Tuning a minibinder against a bacterial DUF3791 domain-containing protein

A tyrosine stands out on one helix of the target, a bacterial DUF3791 domain-containing protein, offering both a ring to pack against and a hydroxyl for hydrogen bonding. Beside it lies a nonpolar surface edged with charged residues.

Target sequence: MINRYIYKGQDITLDIIMKIEHVVRLIADQTQKPFDDCLYEFYQSKVYEALQKTGSLMWCESAEFIVDEFFREKRNENYNDNSK

Starting minibinder, 94 residues: SLEKIEKVFDKMVEEKFKGSHVPNEEEVEKKIRKLLKEVIEYLVKEGLIDLEEILGEPPEDLEYVVDFMKFVSKLVKIIEKKLKKKKKKKKKKN

Predicted starting complex, target first:
């Protein structure tokens, strides 16, 4: 895949990268965890999978929205582990 | 090396903001994006990063990605701090 990060003729690679930095910085601020640890966790999330796919349009959302989705994913993981 | 790039980046920021008035927030955002794009293009040209390694499903070498993203965060903070200092100076000289 040569041009994975092209959306409607625009190269959005940098937009995605800057969004990731902003999101992880907010996560680190809210959780009081080191930036590195939050980055590792975020890159393993399904929210990251959606964010780096141009067709999801997740890269258009605010960093705050994406942070909310990340925490929602984390809560759902804990709930599903304990559900019947 | 990243230290060499930091020196070049600091010089570029000093030159861009030293000789001009404090830009408004829209101009600041554009300058930040432009400068970051120039830095990233330089890194790719020098073979120091591969953008396919930063993004993807999922990156195999997260240590590399973490180092890169920490560098990006550092650059953003440097620019933000310089802009805050300029806004503070403008208020005092009023």
């Amino acid at each position: 895949m040569i041009n994975r990060y092209i959306y409607k003729g625009q190269d959005i690679t940098l937009d995605i990268i800057m969004k990731i930095e902003h999101v992880v910085r907010l996560i680190a601020d809210q959780t009081q965890k080191p930036f590195d640890d939050c980055l590792y966790e975020f890159y393993q999330s399904k929210v990251y999978e959606a964010l780096q796919k141009t067709g999801s349009l997740m890269w258009c959302e605010s960093a705050e929205f994406i942070v909310d989705e990340f925490f929602r994913e984390k809560r759902n993981e804990n709930y599903n582990d304990n559900s019947k | 090396s990243l230290e060499k790039i930091e020196k070049v980046f600091d010089k570029m920021v000093e030159e861009k903001f030293k000789g001009s008035h404090v830009p408004n927030e829209e101009e600041v955002e554009k300058k930040i994006r432009k400068l970051l794009k120039e830095v990233i293009e330089y890194l790719v040209k020098e073979g120091l990063i591969d953008l396919e390694e930063i993004l993807g499903e999922p990156p195999e070498d997260l240590e590399y990605v973490v180092d890169f993203m920490k560098f990006v965060s550092k650059l953003v903070k440097i620019i933000e701090k310089k802009l805050k200092k300029k806004k503070k100076k403008k208020k005092k000289k009023n």

That tyrosine is target Tyr43, and the binder meets the site with helix 2, helix 3 and the loop between them. All structures and outcomes here come from computation, not from experiment. Residues belong to the binder unless marked as the target's. Each variant is built on and compared with the parent sequence, the best design so far, which changes only when a variant outperforms it.

What does Ile54→Val + Pro58→Ser do in the loop?

Result: Predicted affinity is essentially unchanged. Val54 gives up isoleucine's packing on target Ile17 and its backbone hydrogen bond to target Tyr43, while Pro58 has little contact to lose. Gains elsewhere, including a salt bridge from Lys37 to target Asp15, may compensate.

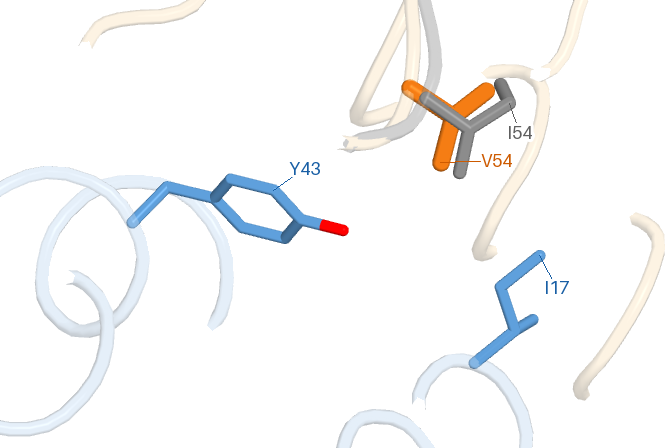
Ile54→Val beside target Ile17 and Tyr43, with the old side chain gray, the new one orange and target residues blue. Dashes in these pictures mark polar contacts in a single prediction; the description keeps to bonds found in a majority of the models.

How does Glu57→Asp + Ser73→Asn, in the loop and helix 3, fare?

Result: It is predicted to improve binding and becomes the parent sequence. Like serine, Asn73 hydrogen-bonds to target Glu21 and touches target Phe35, while Asp57 settles against the similarly charged target Glu49. Neither obviously helps, so the benefit may lie in new contacts from Lys37 to target Asp15 and Leu51 to target Ile17.

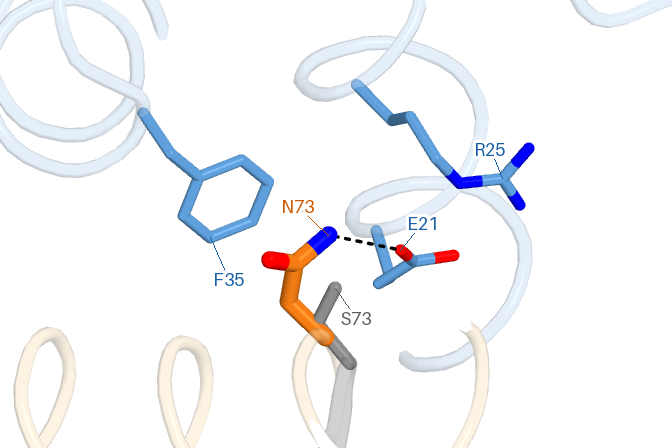
Ser73→Asn with target Glu21, Arg25 and Phe35.

What follows from Ile54→Glu + Lys70→Arg, in the loop and helix 3?

Result: The variant underperforms in silico. Arg70 keeps lysine's salt bridge to target Asp36 but leaves target Phe35. Glu54 only grazes target Ile17 and loses the backbone bond to target Tyr43, suggesting that a carboxylate suits this nonpolar spot poorly.

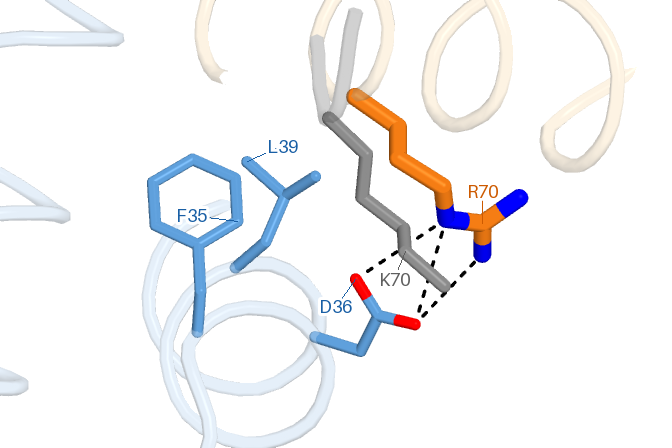
Lys70→Arg with target Phe35, Asp36 and Leu39.

What happens with Leu55→Trp + Val72→Lys, in the same two segments?

Result: Predicted affinity decreases sharply, and the binder can no longer be placed reliably. In the parent sequence, Leu55 nestles among target Tyr5, Thr13, Ile16 and Ile17, and Val72 rests on target Glu21. Tryptophan may be too bulky for that pocket, but the lysine could also be responsible.

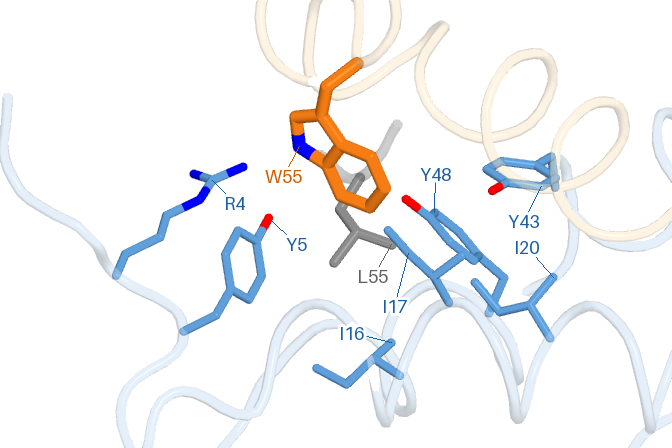
Leu55→Trp, laid onto the parent sequence's pose, near target Tyr5, Ile16, Ile17 and Tyr48.

How does Leu36→Ile + Leu55→Phe + Gly56→Leu, spanning helix 2 and the loop, compare?

Result: It is computed to be unfavorable. Ile36 still meets target Met18, and Phe55 keeps leucine's partners while reaching target Ile20. However, the backbone bonds from position 56 to target Tyr5 and Tyr48 vanish, as does Ile54's to target Tyr43. Glycine may allow a loop shape that leucine cannot easily adopt.

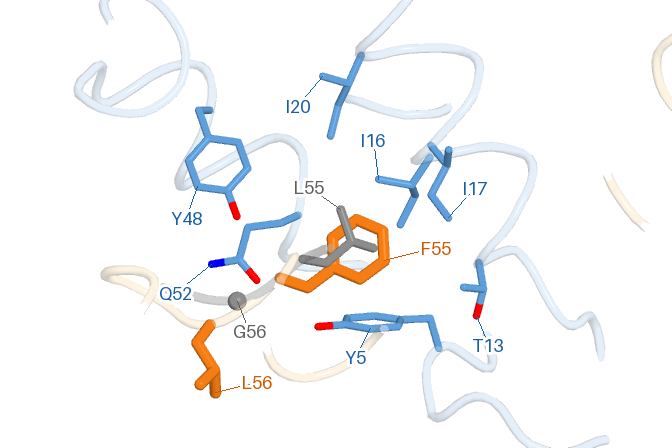
Leu55→Phe + Gly56→Leu with target Tyr5, Ile17, Ile20 and Tyr48.

What comes of adding two aromatic rings through Glu52→Tyr + Val66→Tyr?

Result: The pair is computed to be neutral. In the loop, Tyr52 trades glutamate's packing on target Tyr5 for a glancing contact with target Arg4. On helix 3, Tyr66 leaves target Asp36 but still covers target Leu39 and Tyr40, so there seems to be room for a ring.

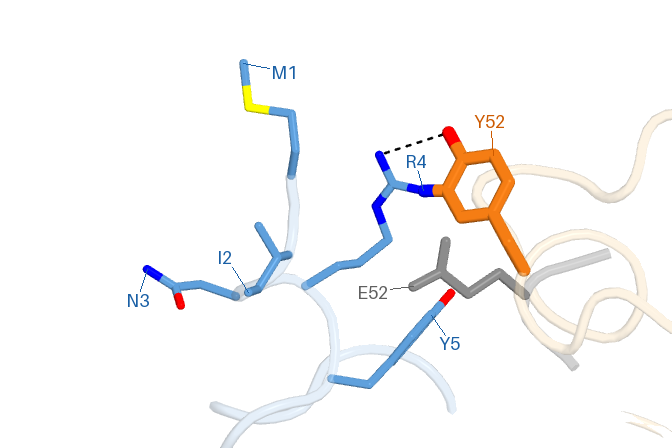
Glu52→Tyr with target Asn3, Arg4 and Tyr5.

How does helix 3 take Val66→Phe + Val72→Tyr?

Result: Predicted binding stays about level. Phe66 lies against target Leu39 and Tyr40, and Tyr72 extends from target Glu21 to target Met18. Meanwhile Leu36 loses that methionine and Met69 loses target Ile17, so gains and losses may cancel.

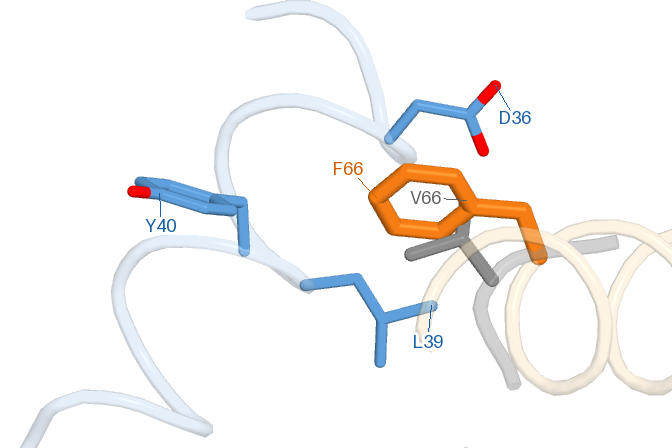
Val66→Phe with target Asp36, Leu39 and Tyr40.

What is the effect of Ile54→Thr + Pro59→Ser in the loop?

Result: It is predicted to impair binding. Thr54 still touches target Ile17, but target Tyr43 loses both its bond to the position 54 backbone and its packing with proline. Gly56 also releases target Tyr5, so these small polar residues may hold the loop less firmly.

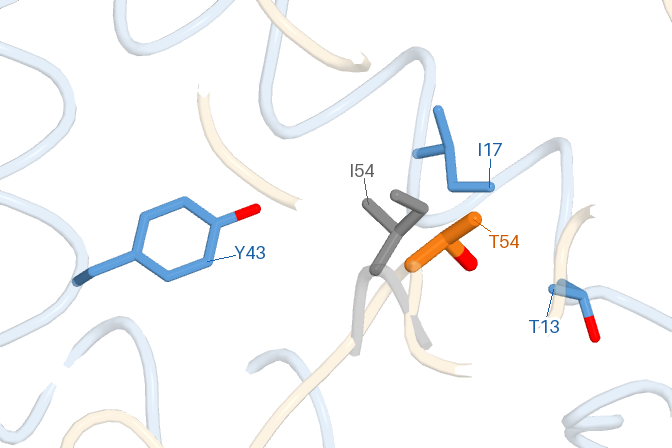
Ile54→Thr with target Thr13, Ile17 and Tyr43.

Where does Arg33→Glu + Leu36→Val, on helix 2, leave the design?

Result: Predicted affinity increases, and both edits join the parent sequence. The smaller Val36 retains contact with target Met18, which position 33 gives up. Removing arginine may ease repulsion from target Lys19, but Glu33 has a like-charged neighbor of its own, target Asp15, so the contacts explain the gain only partly.

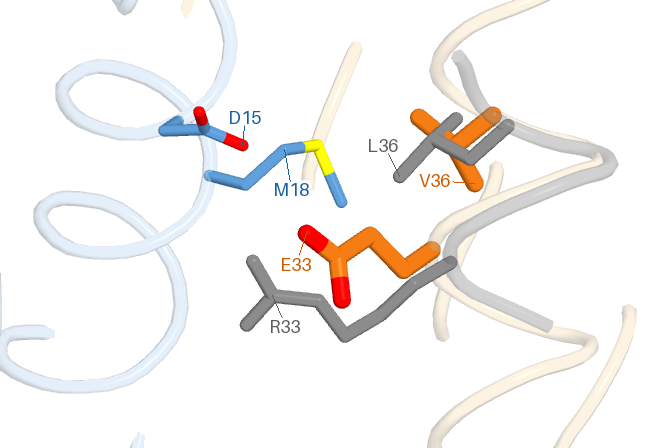
Arg33→Glu + Leu36→Val with target Asp15 and Met18.

What do the aliphatic swaps Ile54→Val + Val66→Leu bring?

Result: The variant roughly ties with the parent sequence in silico. Here Val54 preserves both the packing on target Ile17 and the backbone bond to target Tyr43. Leu66 takes over valine's contacts with target Leu39 and Tyr40, consistent with similar side chains doing the same job.

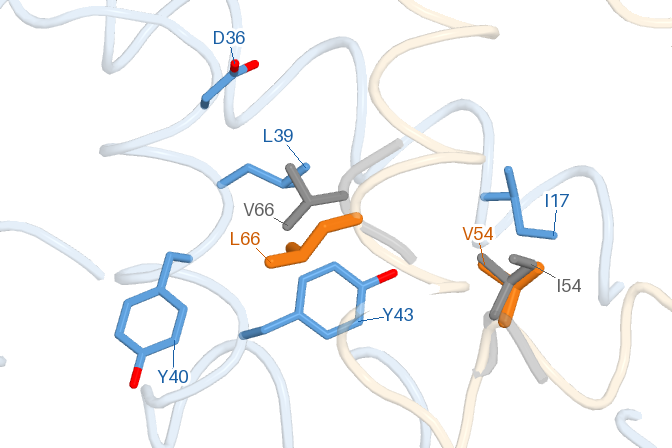
Ile54→Val + Val66→Leu with target Ile17, Leu39, Tyr40 and Tyr43.

How does Val36→Trp + Asp57→His, in helix 2 and the loop, perform?

Result: Predicted affinity decreases. Trp36 spreads from target Met18 onto target Leu14 and Ile17, and His57 removes the like-charge pairing with target Glu49. Both look helpful, yet Glu80 loses its salt bridge to target Arg25, perhaps because the large ring shifts the helices.

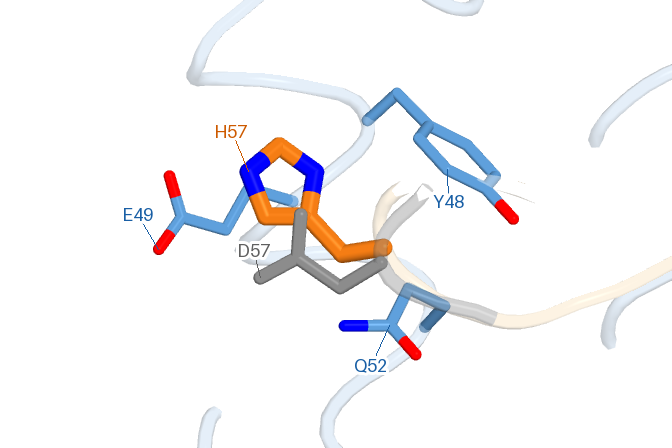
Asp57→His with target Tyr48, Glu49 and Gln52.

What about Val8→Ile + Leu55→Pro, in helix 1 and the loop?

Result: This pair is computed to be unfavorable. Position 8 has no lasting target contact before or after. Pro55 occupies much of leucine's pocket, but leaves target Thr13, and Ile54's bond to target Tyr43 breaks. Proline's constrained backbone plausibly distorts the loop.

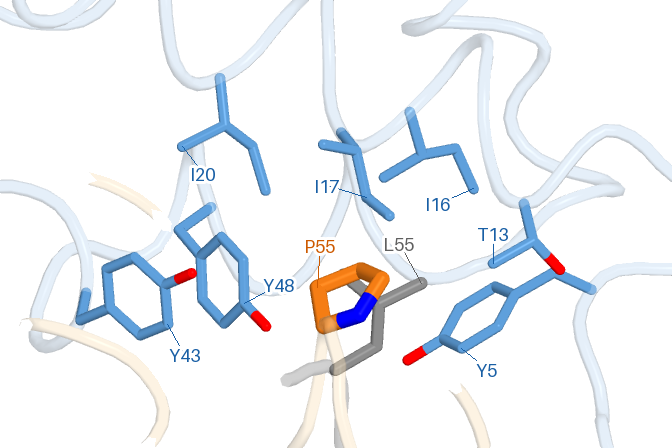
Leu55→Pro with target Tyr5, Thr13, Ile16, Ile17 and Tyr43.

How does the design respond to Ile54→Ser + Leu55→Tyr + Leu62→Met?

Result: It underperforms in silico. Ser54 loses target Ile17 and Tyr43, and Tyr55 finds no stable partner in place of leucine's pocket. On helix 3, Met62 keeps target Tyr43 but drops target Tyr40. The more polar loop appears to come unseated.

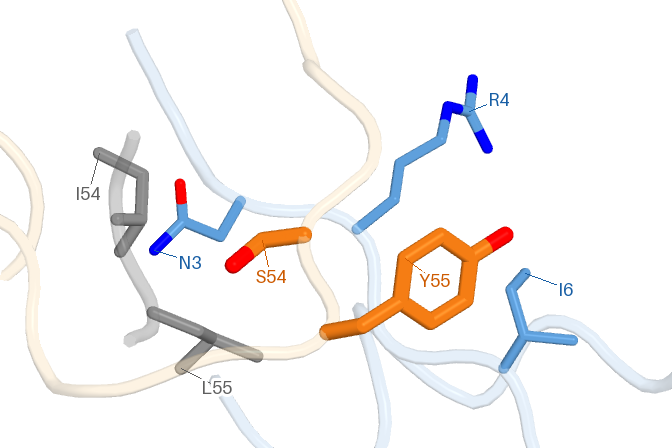
Leu55→Tyr + Ile54→Ser near target Asn3, Arg4 and Ile6, with the old binder laid onto the new pose.

What does Glu41→Asn + Glu63→Asp + Asn73→Val do across helices 2 and 3?

Result: It is predicted to impair binding. Asn41 largely withdraws from target Leu14, and Val73, though touching target Glu21 and Phe35, cannot make asparagine's hydrogen bond to that glutamate. These losses may outweigh a new hydrogen bond from Asp63 to target Tyr40.

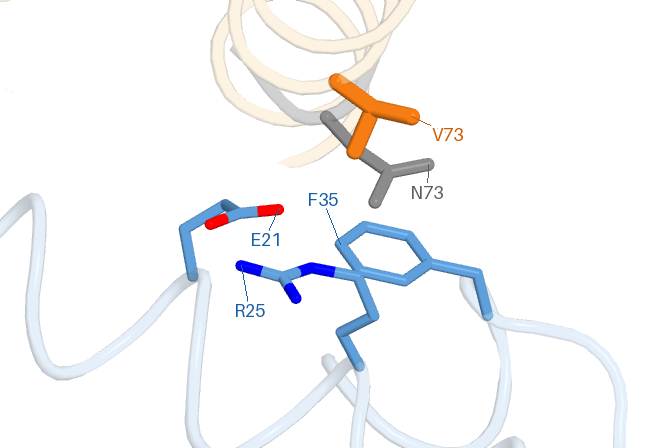
Asn73→Val with target Glu21, Arg25 and Phe35.

How does Glu41→Asp + Leu55→Arg, in helix 2 and the loop, turn out?

Result: Predicted affinity decreases. The shorter Asp41 merely brushes target Leu14. Arg55 hydrogen-bonds to target Thr13 but abandons target Ile16 and Ile17, and Ile54's bond to target Tyr43 disappears. A charged group probably substitutes poorly for leucine against those nonpolar side chains.

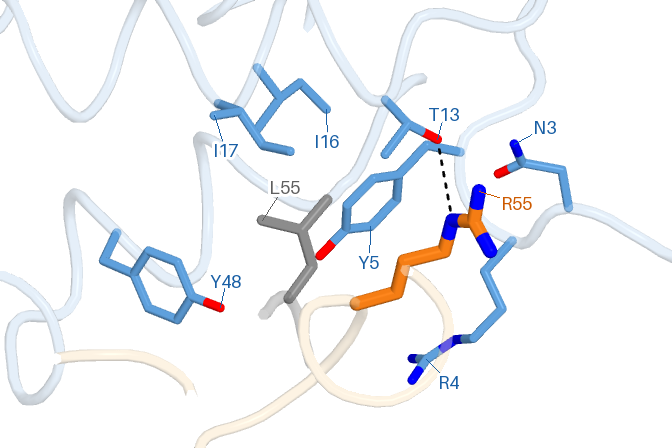
Leu55→Arg with target Asn3, Tyr5, Thr13, Ile16 and Ile17.

What follows from Glu41→Lys + Val66→Leu + Lys84→Glu, on helices 2 and 3?

Result: The variant outperforms the parent sequence in silico and replaces it. Lys41 still touches target Leu14, Leu66 still covers target Leu39 and Tyr40, and position 84 stays off the interface. Elsewhere, Glu29 gains packing on target His22 and a salt bridge to target Arg25. Since Leu66 also appears in a neutral variant, the charge reversals may help indirectly, but no edit is isolated.

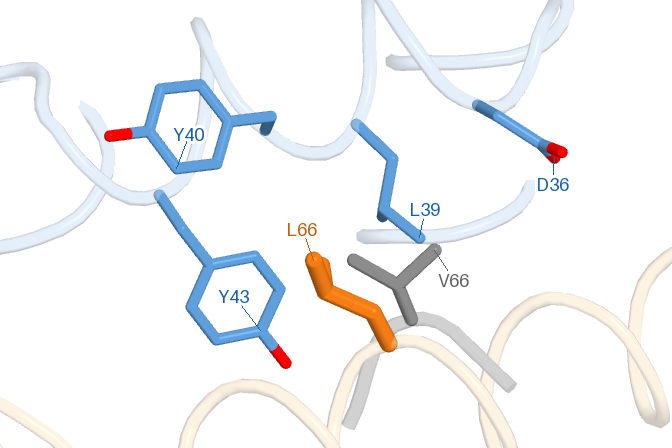
Val66→Leu with target Asp36, Leu39, Tyr40 and Tyr43.

What happens with Ile54→Val + Ile78→Leu, in the loop and helix 3?

Result: The combination is computed to be unfavorable. Neither residue at 78 engages the target. Val54 keeps target Ile17 but loses the backbone bond to target Tyr43, and Glu52 slips off target Asn3 and Tyr5. Valine is tolerated in earlier variants, so its effect may depend on the surrounding sequence.

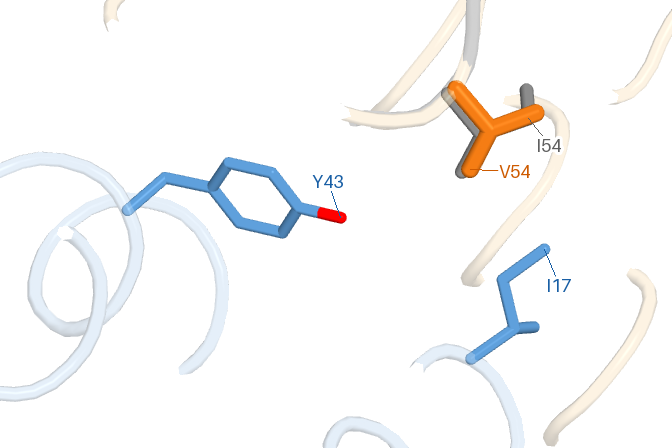
Ile54→Val with target Ile17 and Tyr43.

The best design carries Arg33→Glu + Leu36→Val + Glu41→Lys + Glu57→Asp + Val66→Leu + Ser73→Asn + Lys84→Glu. It far outperforms the start in silico, and its interface is predicted with confidence.

Final sequence: SLEKIEKVFDKMVEEKFKGSHVPNEEEVEKKIEKLVKEVIKYLVKEGLIDLEEILGDPPEDLEYVLDFMKFVNKLVKIIEKKLEKKKKKKKKKN

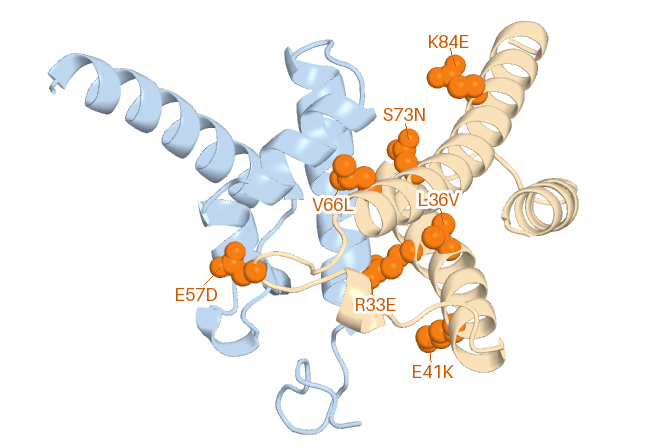
The final complex, with the target pale blue, the binder pale orange and side chains that differ from the start as orange spheres.

Against this target, the predictions favor a loop with aliphatic anchors and a well-placed backbone: Ile54 on target Ile17, Leu55 among target Tyr5, Thr13, Ile16 and Ile17, and Pro59 on target Tyr43. The backbone of Ile54 bonds to that same tyrosine, and that of Gly56 to target Tyr5 and Tyr48.

On the helices, they favor nonpolar packing bordered by polar partners. Val36 and Ile40 cover target Met18 and Leu14, while Leu62, Val65, Leu66 and Met69 cover the surface around target Leu39, Tyr40 and Tyr43, with rings tolerated at 66 and 72. Position 73 appears to suit a hydrogen-bond donor for target Glu21. Lys37 and Lys70 pair with target Asp15 and Asp36, and Glu29 and Glu80 with target Arg25.

The predictions disfavor variants that replace Leu55, Gly56 or Pro59, make position 54 polar, or put tryptophan at 36 or valine at 73. Because every variant combines edits, each preference is an inference, but the recurring pattern is that extra contacts seldom make up for a loop that loses its backbone hydrogen bonds.